# Design review: an antibody Fv against a DUF6894 protein

The target was a DUF6894 domain-containing protein from *Mesorhizobium alhagi*.

Target sequence: MPRYFYDLESNGQIVLDKEGLDLAGIDAARDEAIDALTTMFPELVADTDRRALAANVRGETGSLLFKVFLTIEVIRAH

Starting heavy (HC) and light (LC) variable domains, each numbered sequentially: VH: QVQLKESGPGLVAPSQSLSITCTVSGLLFLFSVWNWVRQPPGKGLEWLGMIKPFGNTAYNSTLKSRLSISKDNSKSQIFLKMNSLQTIDDARYYCVRLGNSPNDPSYWGQGTLVTVSA VL: QAVVTQESALTTSPGETVTLTCRSSTGAVTTRHLVNWVQEKPDHLFTGLIGATSNRFPGVPARFSGSLIGDKAALTITGAQTEDEAIYFCALRTSSSAVFGGGTKLTVL

Folding the sequences together gives this model.
Amino acid sequence: MPRYFYDLESNGQIVLDKEGLDLAGIDAARDEAIDALTTMFPELVADTDRRALAANVRGETGSLLFKVFLTIEVIRAH
Amino acid sequence: QVQLKESGPGLVAPSQSLSITCTVSGLLFLFSVWNWVRQPPGKGLEWLGMIKPFGNTAYNSTLKSRLSISKDNSKSQIFLKMNSLQTIDDARYYCVRLGNSPNDPSYWGQGTLVTVSA
Amino acid sequence: QAVVTQESALTTSPGETVTLTCRSSTGAVTTRHLVNWVQEKPDHLFTGLIGATSNRFPGVPARFSGSLIGDKAALTITGAQTEDEAIYFCALRTSSSAVFGGGTKLTVL
């Protein structure tokens, strides 16, 4: 099974994944990134009107394959 | 194939410090909030604290002065340090990831027993 | 800060419906508490059942359901089985804490 690496990014801060996960392929890797990001938001409750997270998914060669963004913005009305 | 494994000293002398390591595999370690929980013999569960993905920590307010949680992202390890142990701190200590959804279940380690004795 | 209260013990019979509750000293339990339910069996075997109030984890039997009833979180076992005899804990979460209840010992006779 191919191995995928998921770097976590928020507000310009990036933490590199050195372990990775073995998954069936790139569609599974995309679904895992989506699931991981949606899981994090309830536990990262922020006091700001804008929150953004990204998973930067790399393959075994270290090259970036794709990014997934999750952004929440609060738009206030009068 | 998710595994959380605690490793601790077993026996600790009174007033000494406890250090426990949790080693994680099969999960996206960086995308998780990691919790430490203990269970004294014959009693319920007591939450000790957590460490968030970017390293921010929070602690049980009654124990905060004695606790330190840290992690090593490169080794997928979480660390618990507790100072000034007394016999009241006898417990099985667990690392835990609490889940929120069908795709994100809770995971519990097997726990490591810690006994404080002279 | 919060004290989380559960029934200390409940007894049921196979096939019956039983409801365990989880109450907070600080006010009503809401979806913001992301209530977790966990089952403890011998020897210190902890299995997560439900997260975020009502989300059943993979492999958990459909007879387990989570909800909010009035001010409390609830775990309902519809059609209890002898293997459901265990201790059940709830946990109320925030961004900075996770407070466990005292646990309910469920006996199935």
């Amino acid at each position: 099974m191919p191995r995928y690496f998921y770097d976590l990014e928020s507000n310009g801060q990036i933490v590199l994944d050195k372990e990775g996960l073995d998954l069936a392929g790139i569609d599974a890797a995309r679904d895992e990134a989506i699931d991981a990001l949606t899981t994090m938001f309830p536990e990262l409750v922020a006091d700001t009107d804008r929150r953004a997270l990204a998973a930067n998914v790399r393959g075994e060669t270290g090259s970036l394959l794709f990014k997934v963004f999750l952004t929440i913005e609060v738009i206030r009305a009068h | 194939q998710v595994q959380l494994k605690e490793s601790g000293p077993g026996l600790v002398a009174p007033s000494q410090s406890l250090s426990i390591t949790c080693t994680v595999s099969g999960l996206l370690f960086l995308f998780s909030v990691w919790n430490w929980v203990r269970q004294p013999p014959g009693k319920g569960l007591e939450w000790l604290g957590m460490i968030k993905p970017f390293g921010n920590t929070a602690y049980n307010s009654t124990l905060k002065s004695r606790l330190s949680i840290s992690k090593d992202n490169s080794k997928s390890q979480i660390f618990l340090k507790m100072n000034s142990l007394q016999t009241i701190d006898d417990a099985r200590y667990y690392c835990v990831r609490l889940g929120n959804s069908p795709n994100d279940p809770s995971y519990w380690g097997q726990g490591t027993l810690v006994t404080v004795s002279a | 800060q919060a004290v989380v209260t559960q029934e200390s013990a409940l007894t049921t019979s196979p096939g019956e419906t039983v409801t365990l509750t989880c109450r907070s000293s600080t006010g009503a339990v809401t979806t913001r508490h992301l209530v977790n339910w966990v089952q403890e069996k011998p020897d210190h075997l902890f299995t997560g059942l439900i997260g975020a109030t009502s989300n059943r984890f993979p492999g958990v039997p459909a007879r387990f359901s989570g909800s909010l009833i009035g001010d409390k979180a609830a775990l309902t076992i519809t059609g209890a089985q002898t293997e459901d005899e265990a201790i059940y804990f709830c946990a109320l979460r925030t961004s900075s804490s996770a407070v466990f209840g005292g646990g309910t010992k469920l006996t199935v006779l």

All structures and binding outcomes described here were computed predictions, and none was measured.

## HC leucine 28 to lysine and phenylalanine 31 to arginine

In this binder, the two mutations reduced predicted binding relative to the starting design, which remained the running best. Both positions lay in CDR-H1. HC Leu28 had rested against target Tyr6, Leu21 and Glu32, while HC Phe31 had contacted target Tyr6, Leu8 and Ala55 on the strands and Ala36, Leu37 and Met40 on a helix. The variant could not be placed reliably, probably because charged side chains suited this largely nonpolar surface poorly.

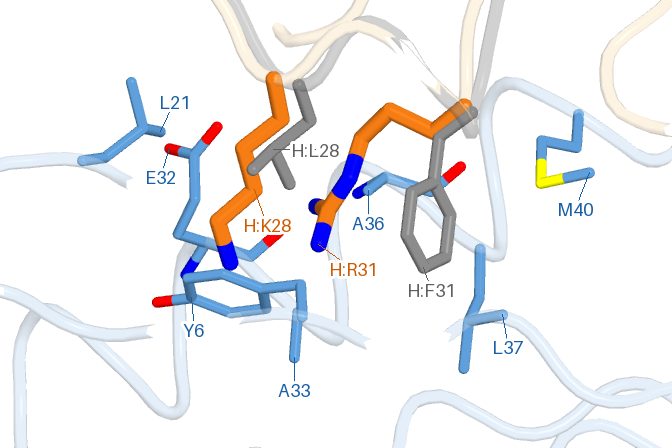
HC Lys28 and Arg31 overlaid on the earlier pose near target Tyr6, Leu21 and Met40, with old side chains gray, new ones orange and target residues blue. Here and below, any dashes link polar atoms that lie close in one sampled model; the discussion ignores those that don't recur across predictions.

## HC phenylalanine 31 to tyrosine

With tyrosine at HC 31, the binder ended up binding better in the prediction, and this design became the running best. The ring kept all of phenylalanine's packing partners and added hydrogen bonds to the backbone of target Tyr6 and Asp7. The likely benefit was that the hydroxyl found polar partners without sacrificing hydrophobic contact.

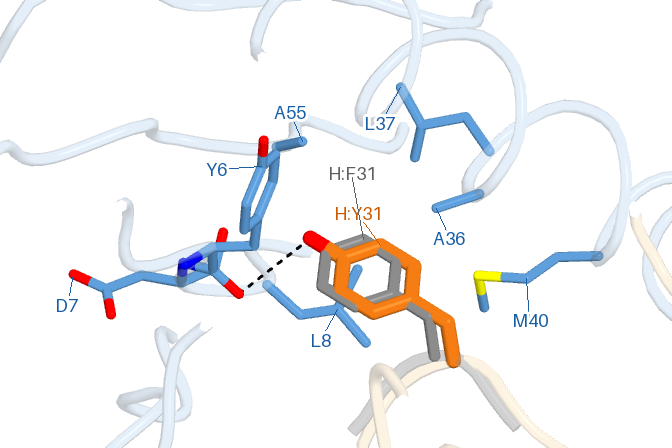
HC phenylalanine 31 to tyrosine, with target Tyr6, Asp7, Leu8 and Met40.

## HC phenylalanine 54 to leucine and aspartate 104 to glutamate

This variant's predicted binding outperformed the running best, so both mutations were carried forward. In CDR-H2, HC Phe54 had touched target Leu8, Ser10 and Leu53, whereas the smaller leucine met target Ser10 and Leu44. In CDR-H3, HC Glu104 kept aspartate's contact with target Thr39 and added a hydrogen bond to it, plausibly through its longer reach. Either mutation could have supplied the gain.

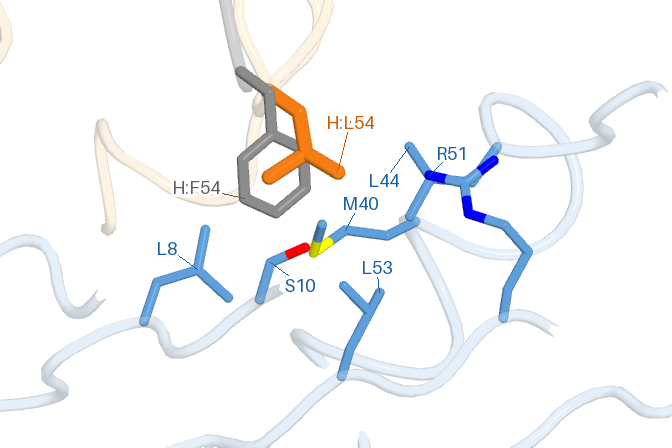
HC phenylalanine 54 to leucine, with target Leu8, Ser10, Leu44 and Leu53.

## HC tyrosine 31 to valine and proline 53 to arginine

Together, these mutations sharply reduced predicted binding and left no dependable model of the complex. Valine lacked both the reach and the hydroxyl of HC Tyr31. In CDR-H2, arginine put a long, charged side chain where compact HC Pro53 had leaned on target Met40. Either could have disrupted the packing around that methionine.

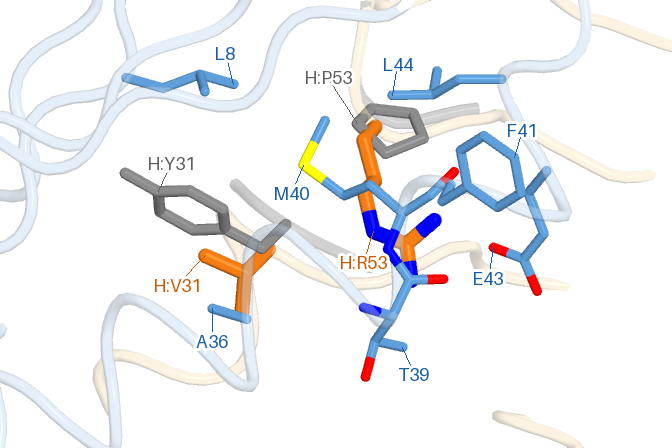
HC Val31 and Arg53 overlaid on the earlier pose near target Ala36, Met40 and Leu44.

## HC leucine 28 to phenylalanine

As for phenylalanine at HC 28, the binder was predicted to bind far worse. The ring kept target Tyr6 and Leu21 but exchanged Glu32 for Asp17. Elsewhere, the backbone hydrogen bond from HC Gly26 to target Glu19 disappeared, as did contacts of HC Tyr31 with target Ala55 and framework HC Asn73 with target Val15.

New contacts did not compensate, although HC Leu54 reached target Leu8 and HC Asn100 hydrogen-bonded to target Glu43. The bulkier ring may have shifted how the whole loop sat.

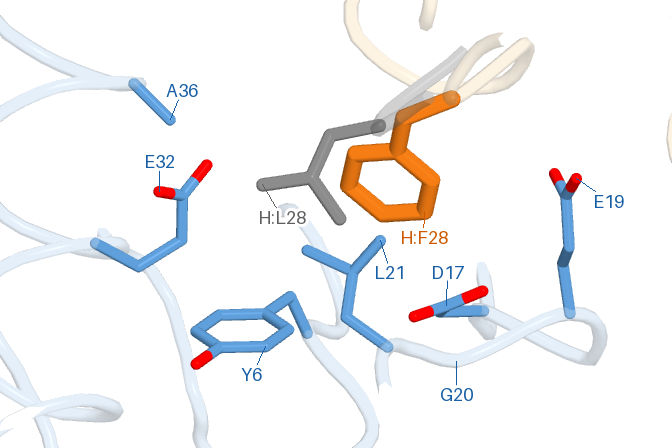
HC leucine 28 to phenylalanine, with target Tyr6, Asp17, Leu21 and Glu32.

## HC leucine 30 to valine and leucine 54 to phenylalanine

This variant underperformed the running best in predicted binding. In CDR-H1, HC Leu30 had spanned target Leu8, Val15 and Asp17, and the shorter valine lost Leu8. The restored HC Phe54 left target Leu44 and spread over Leu8, Glu9, Ser10, Gln13 and Val15.

HC Pro53 gained target Leu8 and HC Asn100 gained target Thr39 and Glu43, but HC Glu104 lost its hydrogen bond to target Thr39. Broader contact therefore did not mean a better design, though neither mutation could be blamed alone.

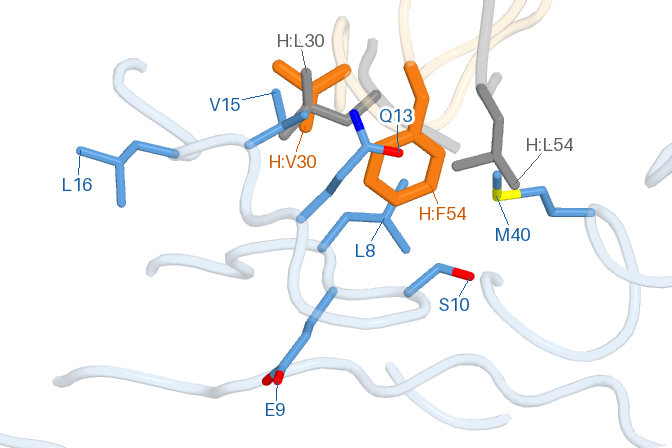
HC Val30 and Phe54, with target Leu8, Ser10, Gln13 and Val15.

## HC leucine 30 to aspartate and leucine 54 to isoleucine

In this binder, the pair greatly reduced predicted binding, and no convincing binding mode emerged. Aspartate at HC 30 would have placed a negative charge beside target Asp17 while giving up nonpolar contact with target Leu8 and Val15. That seemed the likelier cause, although isoleucine's different branching at HC 54 could also have mattered.

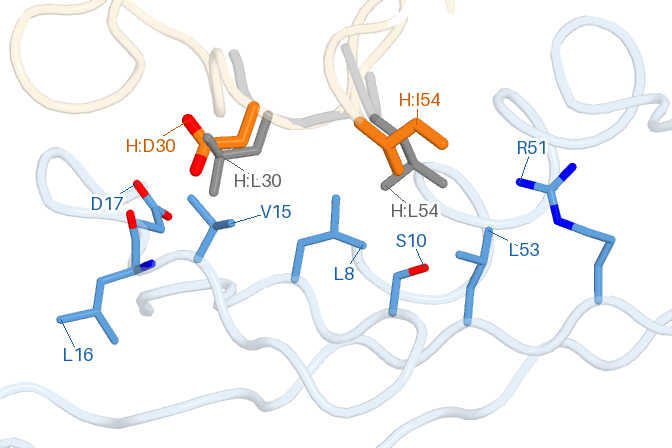
HC Asp30 and Ile54 overlaid on the earlier pose near target Leu8, Val15 and Asp17.

## HC leucine 28 to phenylalanine and tyrosine 31 to phenylalanine

With both phenylalanines, the binder ended up with far worse predicted binding and an uncertain position on the target. Each mutation went against an earlier result: HC Phe28 had fared badly alone, and HC Phe31 removed the hydroxyl that could bond to the backbone of target Tyr6 and Asp7.

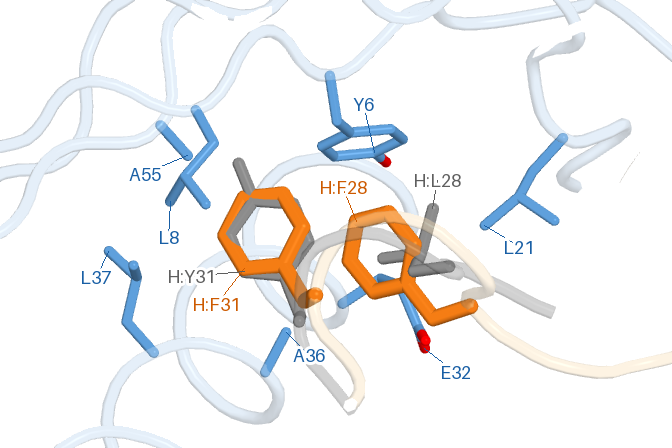
HC Phe28 and Phe31, with target Tyr6, Leu21, Ala36 and Leu37.

## HC leucine 27 to phenylalanine and tyrosine 31 to histidine

This variant's predicted binding fell far below the running best, with no trustworthy placement. HC Leu27, in CDR-H1, had only grazed target Glu19 and Leu21, so its contacts offered little explanation. Histidine at HC 31 was shorter and more polar than tyrosine, and probably could not reproduce both its packing and its backbone hydrogen bonds.

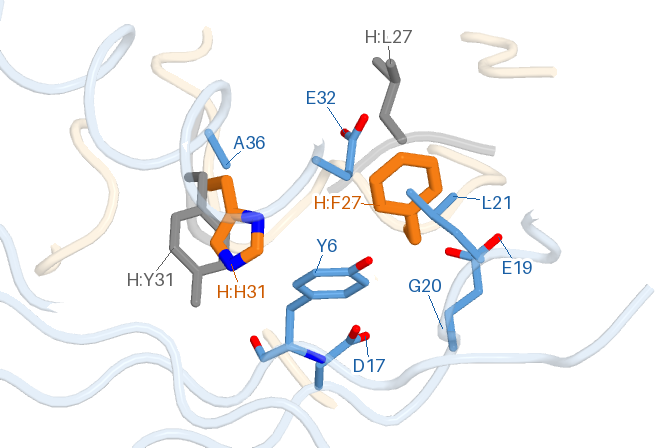
HC Phe27 and His31 overlaid on the earlier pose near target Tyr6, Glu19 and Leu21.

## HC leucine 28 to isoleucine and leucine 54 to asparagine

These mutations cut predicted binding steeply, and the complex could not be modelled with confidence. Isoleucine kept HC 28 hydrophobic but branched nearer the backbone, which may have spoiled the fit against target Tyr6 and Leu21. Asparagine at HC 54 offered a polar amide where leucine had met target Leu44. Their effects were not separated.

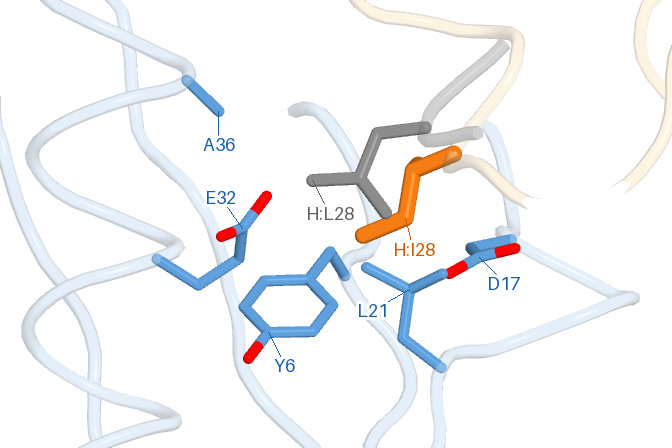
HC leucine 28 to isoleucine, overlaid on the earlier pose near target Tyr6, Leu21 and Glu32.

## HC tyrosine 31 to phenylalanine and leucine 54 to tyrosine

As for this pair, the binder was expected to bind much worse, and its orientation was unresolved. HC 31 again lost its hydroxyl, while HC 54 gained a large polar ring near target Ser10 and Leu44. The starting design had found a pose with HC Phe31, so the missing hydroxyl alone seemed an incomplete explanation.

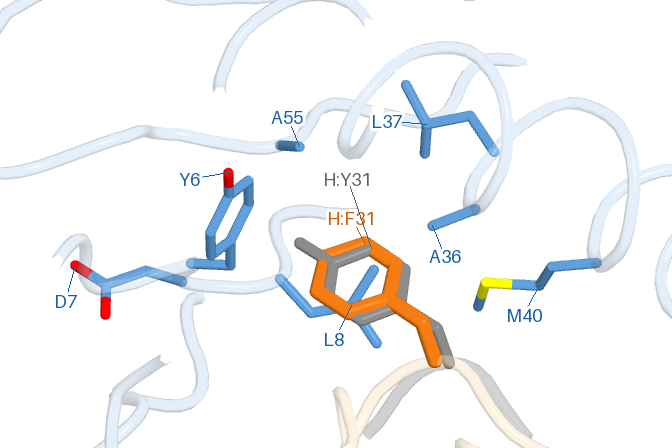
HC tyrosine 31 to phenylalanine, with target Tyr6, Asp7 and Leu8.

## HC leucine 30 to tyrosine and valine 33 to leucine

The variant greatly underperformed the running best in predicted binding and yielded no reliable contacts. Both mutations enlarged CDR-H1 side chains. Tyrosine may have crowded the space HC Leu30 had filled beside target Leu8 and Val15. Leucine added nonpolar bulk where HC Val33 had touched the charged target Glu43.

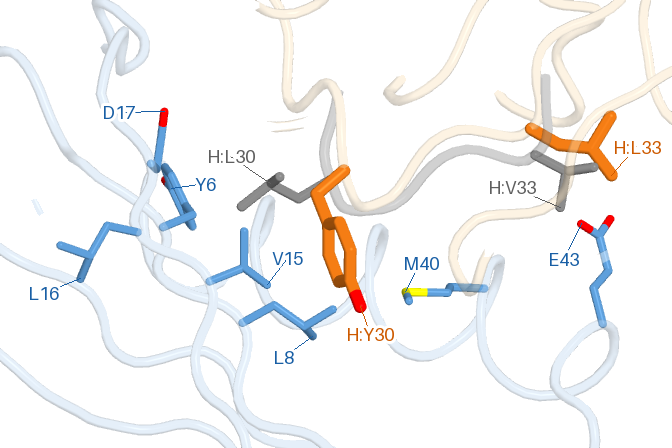
HC Tyr30 and Leu33, with target Leu8, Val15, Asp17 and Glu43.

## HC leucine 28 to glycine and leucine 30 to arginine

In this binder, replacing both leucines lowered predicted binding drastically, leaving no credible docked structure. Glycine removed the side chain that had packed against target Tyr6 and Leu21, and probably loosened the loop. HC Arg30 might have paired with target Asp17, but any such attraction did not rescue the design.

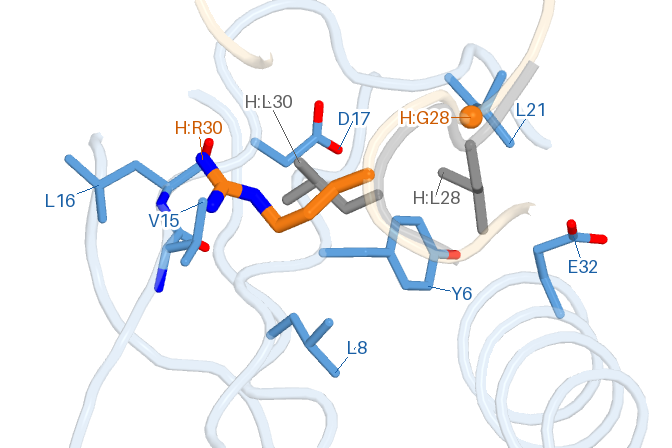
HC Gly28 and Arg30 overlaid on the earlier pose near target Tyr6, Val15, Asp17 and Leu21.

## HC leucine 30 to methionine

With methionine at HC 30, the binder ended up binding worse in the prediction. It touched target Leu8, Val15 and Asp17 just as leucine had, so the contacts did not explain the decline. Methionine's more flexible, unbranched side chain may have fitted less snugly.

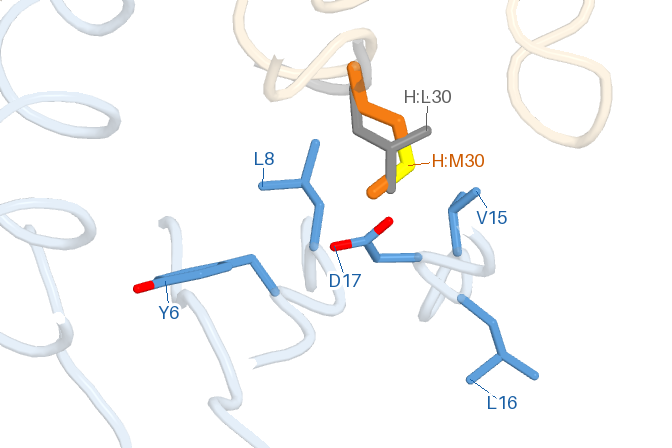
HC leucine 30 to methionine, with target Leu8, Val15 and Asp17.

## HC valine 33 to lysine and lysine 52 to glutamine

This variant's predicted binding surpassed the running best, and both mutations were kept. In CDR-H2, HC Lys52 had only brushed target Glu43, whereas glutamine packed against it and hydrogen-bonded to its backbone. HC Lys33 maintained valine's contact with the same glutamate. Its positive charge may have suited that acidic neighbour, although it formed no modelled salt bridge. The gain could be credited only to the pair.

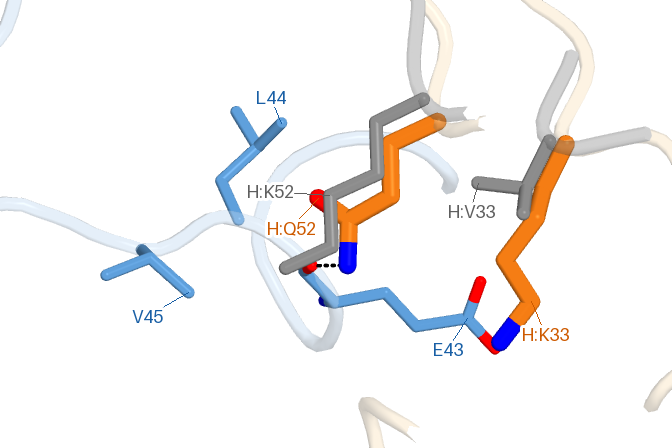
HC Lys33 and Gln52, with target Glu43, Leu44 and Val45.

## HC tyrosine 31 to histidine and asparagine 103 to phenylalanine

Against the updated running best, these mutations strongly reduced predicted binding, and the binder could not be positioned reliably. Histidine again displaced the tyrosine that bridged the target's strands and helix. In CDR-H3, HC Asn103 had lain against target Asp35, an acidic helix residue that probably suited an amide better than a nonpolar ring.

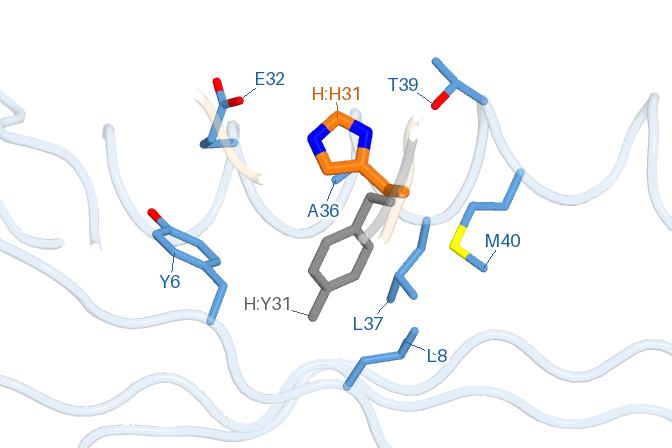
HC tyrosine 31 to histidine, overlaid on the earlier pose near target Tyr6, Ala36 and Met40.

## HC tyrosine 31 to methionine and asparagine 103 to phenylalanine

As for this combination, the binder was again predicted to bind far worse, without a well-defined complex. Methionine kept HC 31 hydrophobic but supplied neither a ring nor a hydroxyl for the target backbone. Because HC Phe103 was present here too, the comparison with histidine could not show which position caused the loss.

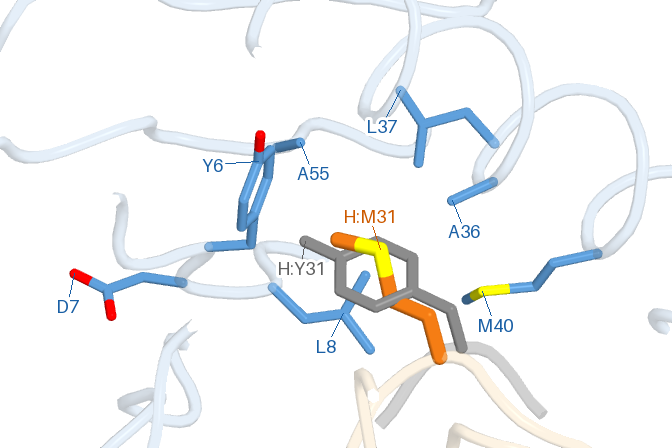
HC tyrosine 31 to methionine, with target Tyr6, Leu8, Leu37 and Met40.

## HC tyrosine 31 to histidine and leucine 54 to glutamine

This variant's predicted binding lagged far behind the running best, and its placement was uncertain. HC Leu54 had by then settled against target Met40, Leu44 and Leu53, a nonpolar group unlikely to welcome glutamine. HC His31 had now fared badly with three different partner mutations, which implicated it without isolating it.

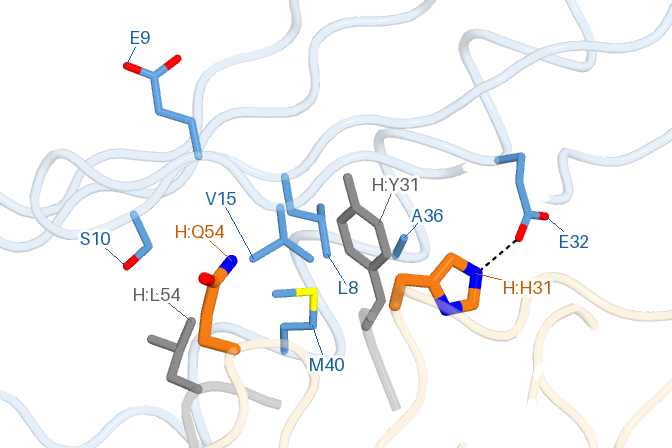
HC His31 and Gln54, with target Leu8, Ser10, Ala36 and Met40.

## The overall best design

The best design carried HC Tyr31, Lys33, Gln52, Leu54 and Glu104, with the LC unchanged. Its predicted binding was far better than the starting design's, and its modelled interface was moderately confident.

Final sequence: VH: QVQLKESGPGLVAPSQSLSITCTVSGLLFLYSKWNWVRQPPGKGLEWLGMIQPLGNTAYNSTLKSRLSISKDNSKSQIFLKMNSLQTIDDARYYCVRLGNSPNEPSYWGQGTLVTVSA VL: QAVVTQESALTTSPGETVTLTCRSSTGAVTTRHLVNWVQEKPDHLFTGLIGATSNRFPGVPARFSGSLIGDKAALTITGAQTEDEAIYFCALRTSSSAVFGGGTKLTVL

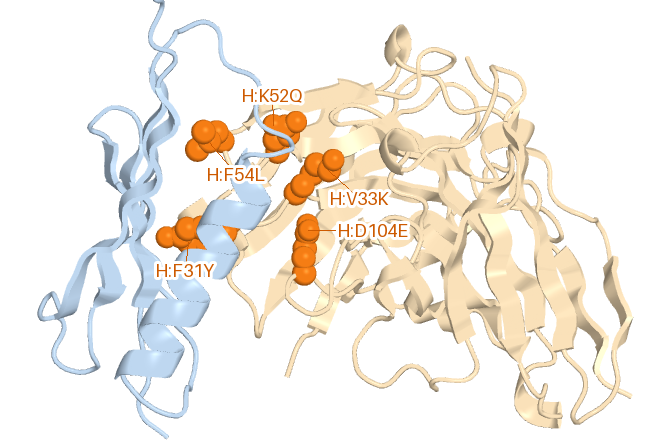
The final complex, with the target pale blue, the binder pale orange and side chains that differ from the start as orange spheres.

## What the predictions favored

The predictions favored a hydrophobic CDR-H1 centred on tyrosine at HC 31, whose ring packed between the target's strands and helix while its hydroxyl reached the backbone of target Tyr6 and Asp7. Leucine was preferred at HC 28, against target Tyr6 and Leu21, and at HC 30, against target Leu8 and Val15. HC Pro53 and Leu54 extended the nonpolar contact over target Met40, Leu44 and Leu53.

Around this core, polar side chains were favored. HC Lys33 and Gln52 met target Glu43, which also formed a salt bridge with LC Arg93. HC Asn103 and Glu104 lay against target Asp35 and Thr39, although the hydrogen bond to Thr39 was absent from the final model. The support for HC 33, 52, 54 and 104 came only from paired mutations.

The predictions argued against replacing HC Tyr31 and against putting charges, extra bulk or much smaller residues at HC 28 and 30. Polar replacements at HC 54 and phenylalanine at HC 103 also appeared only in poorer designs, though never alone. Hydrophobicity by itself was not enough, since even single nonpolar substitutions at HC 28 and 30 weakened predicted binding.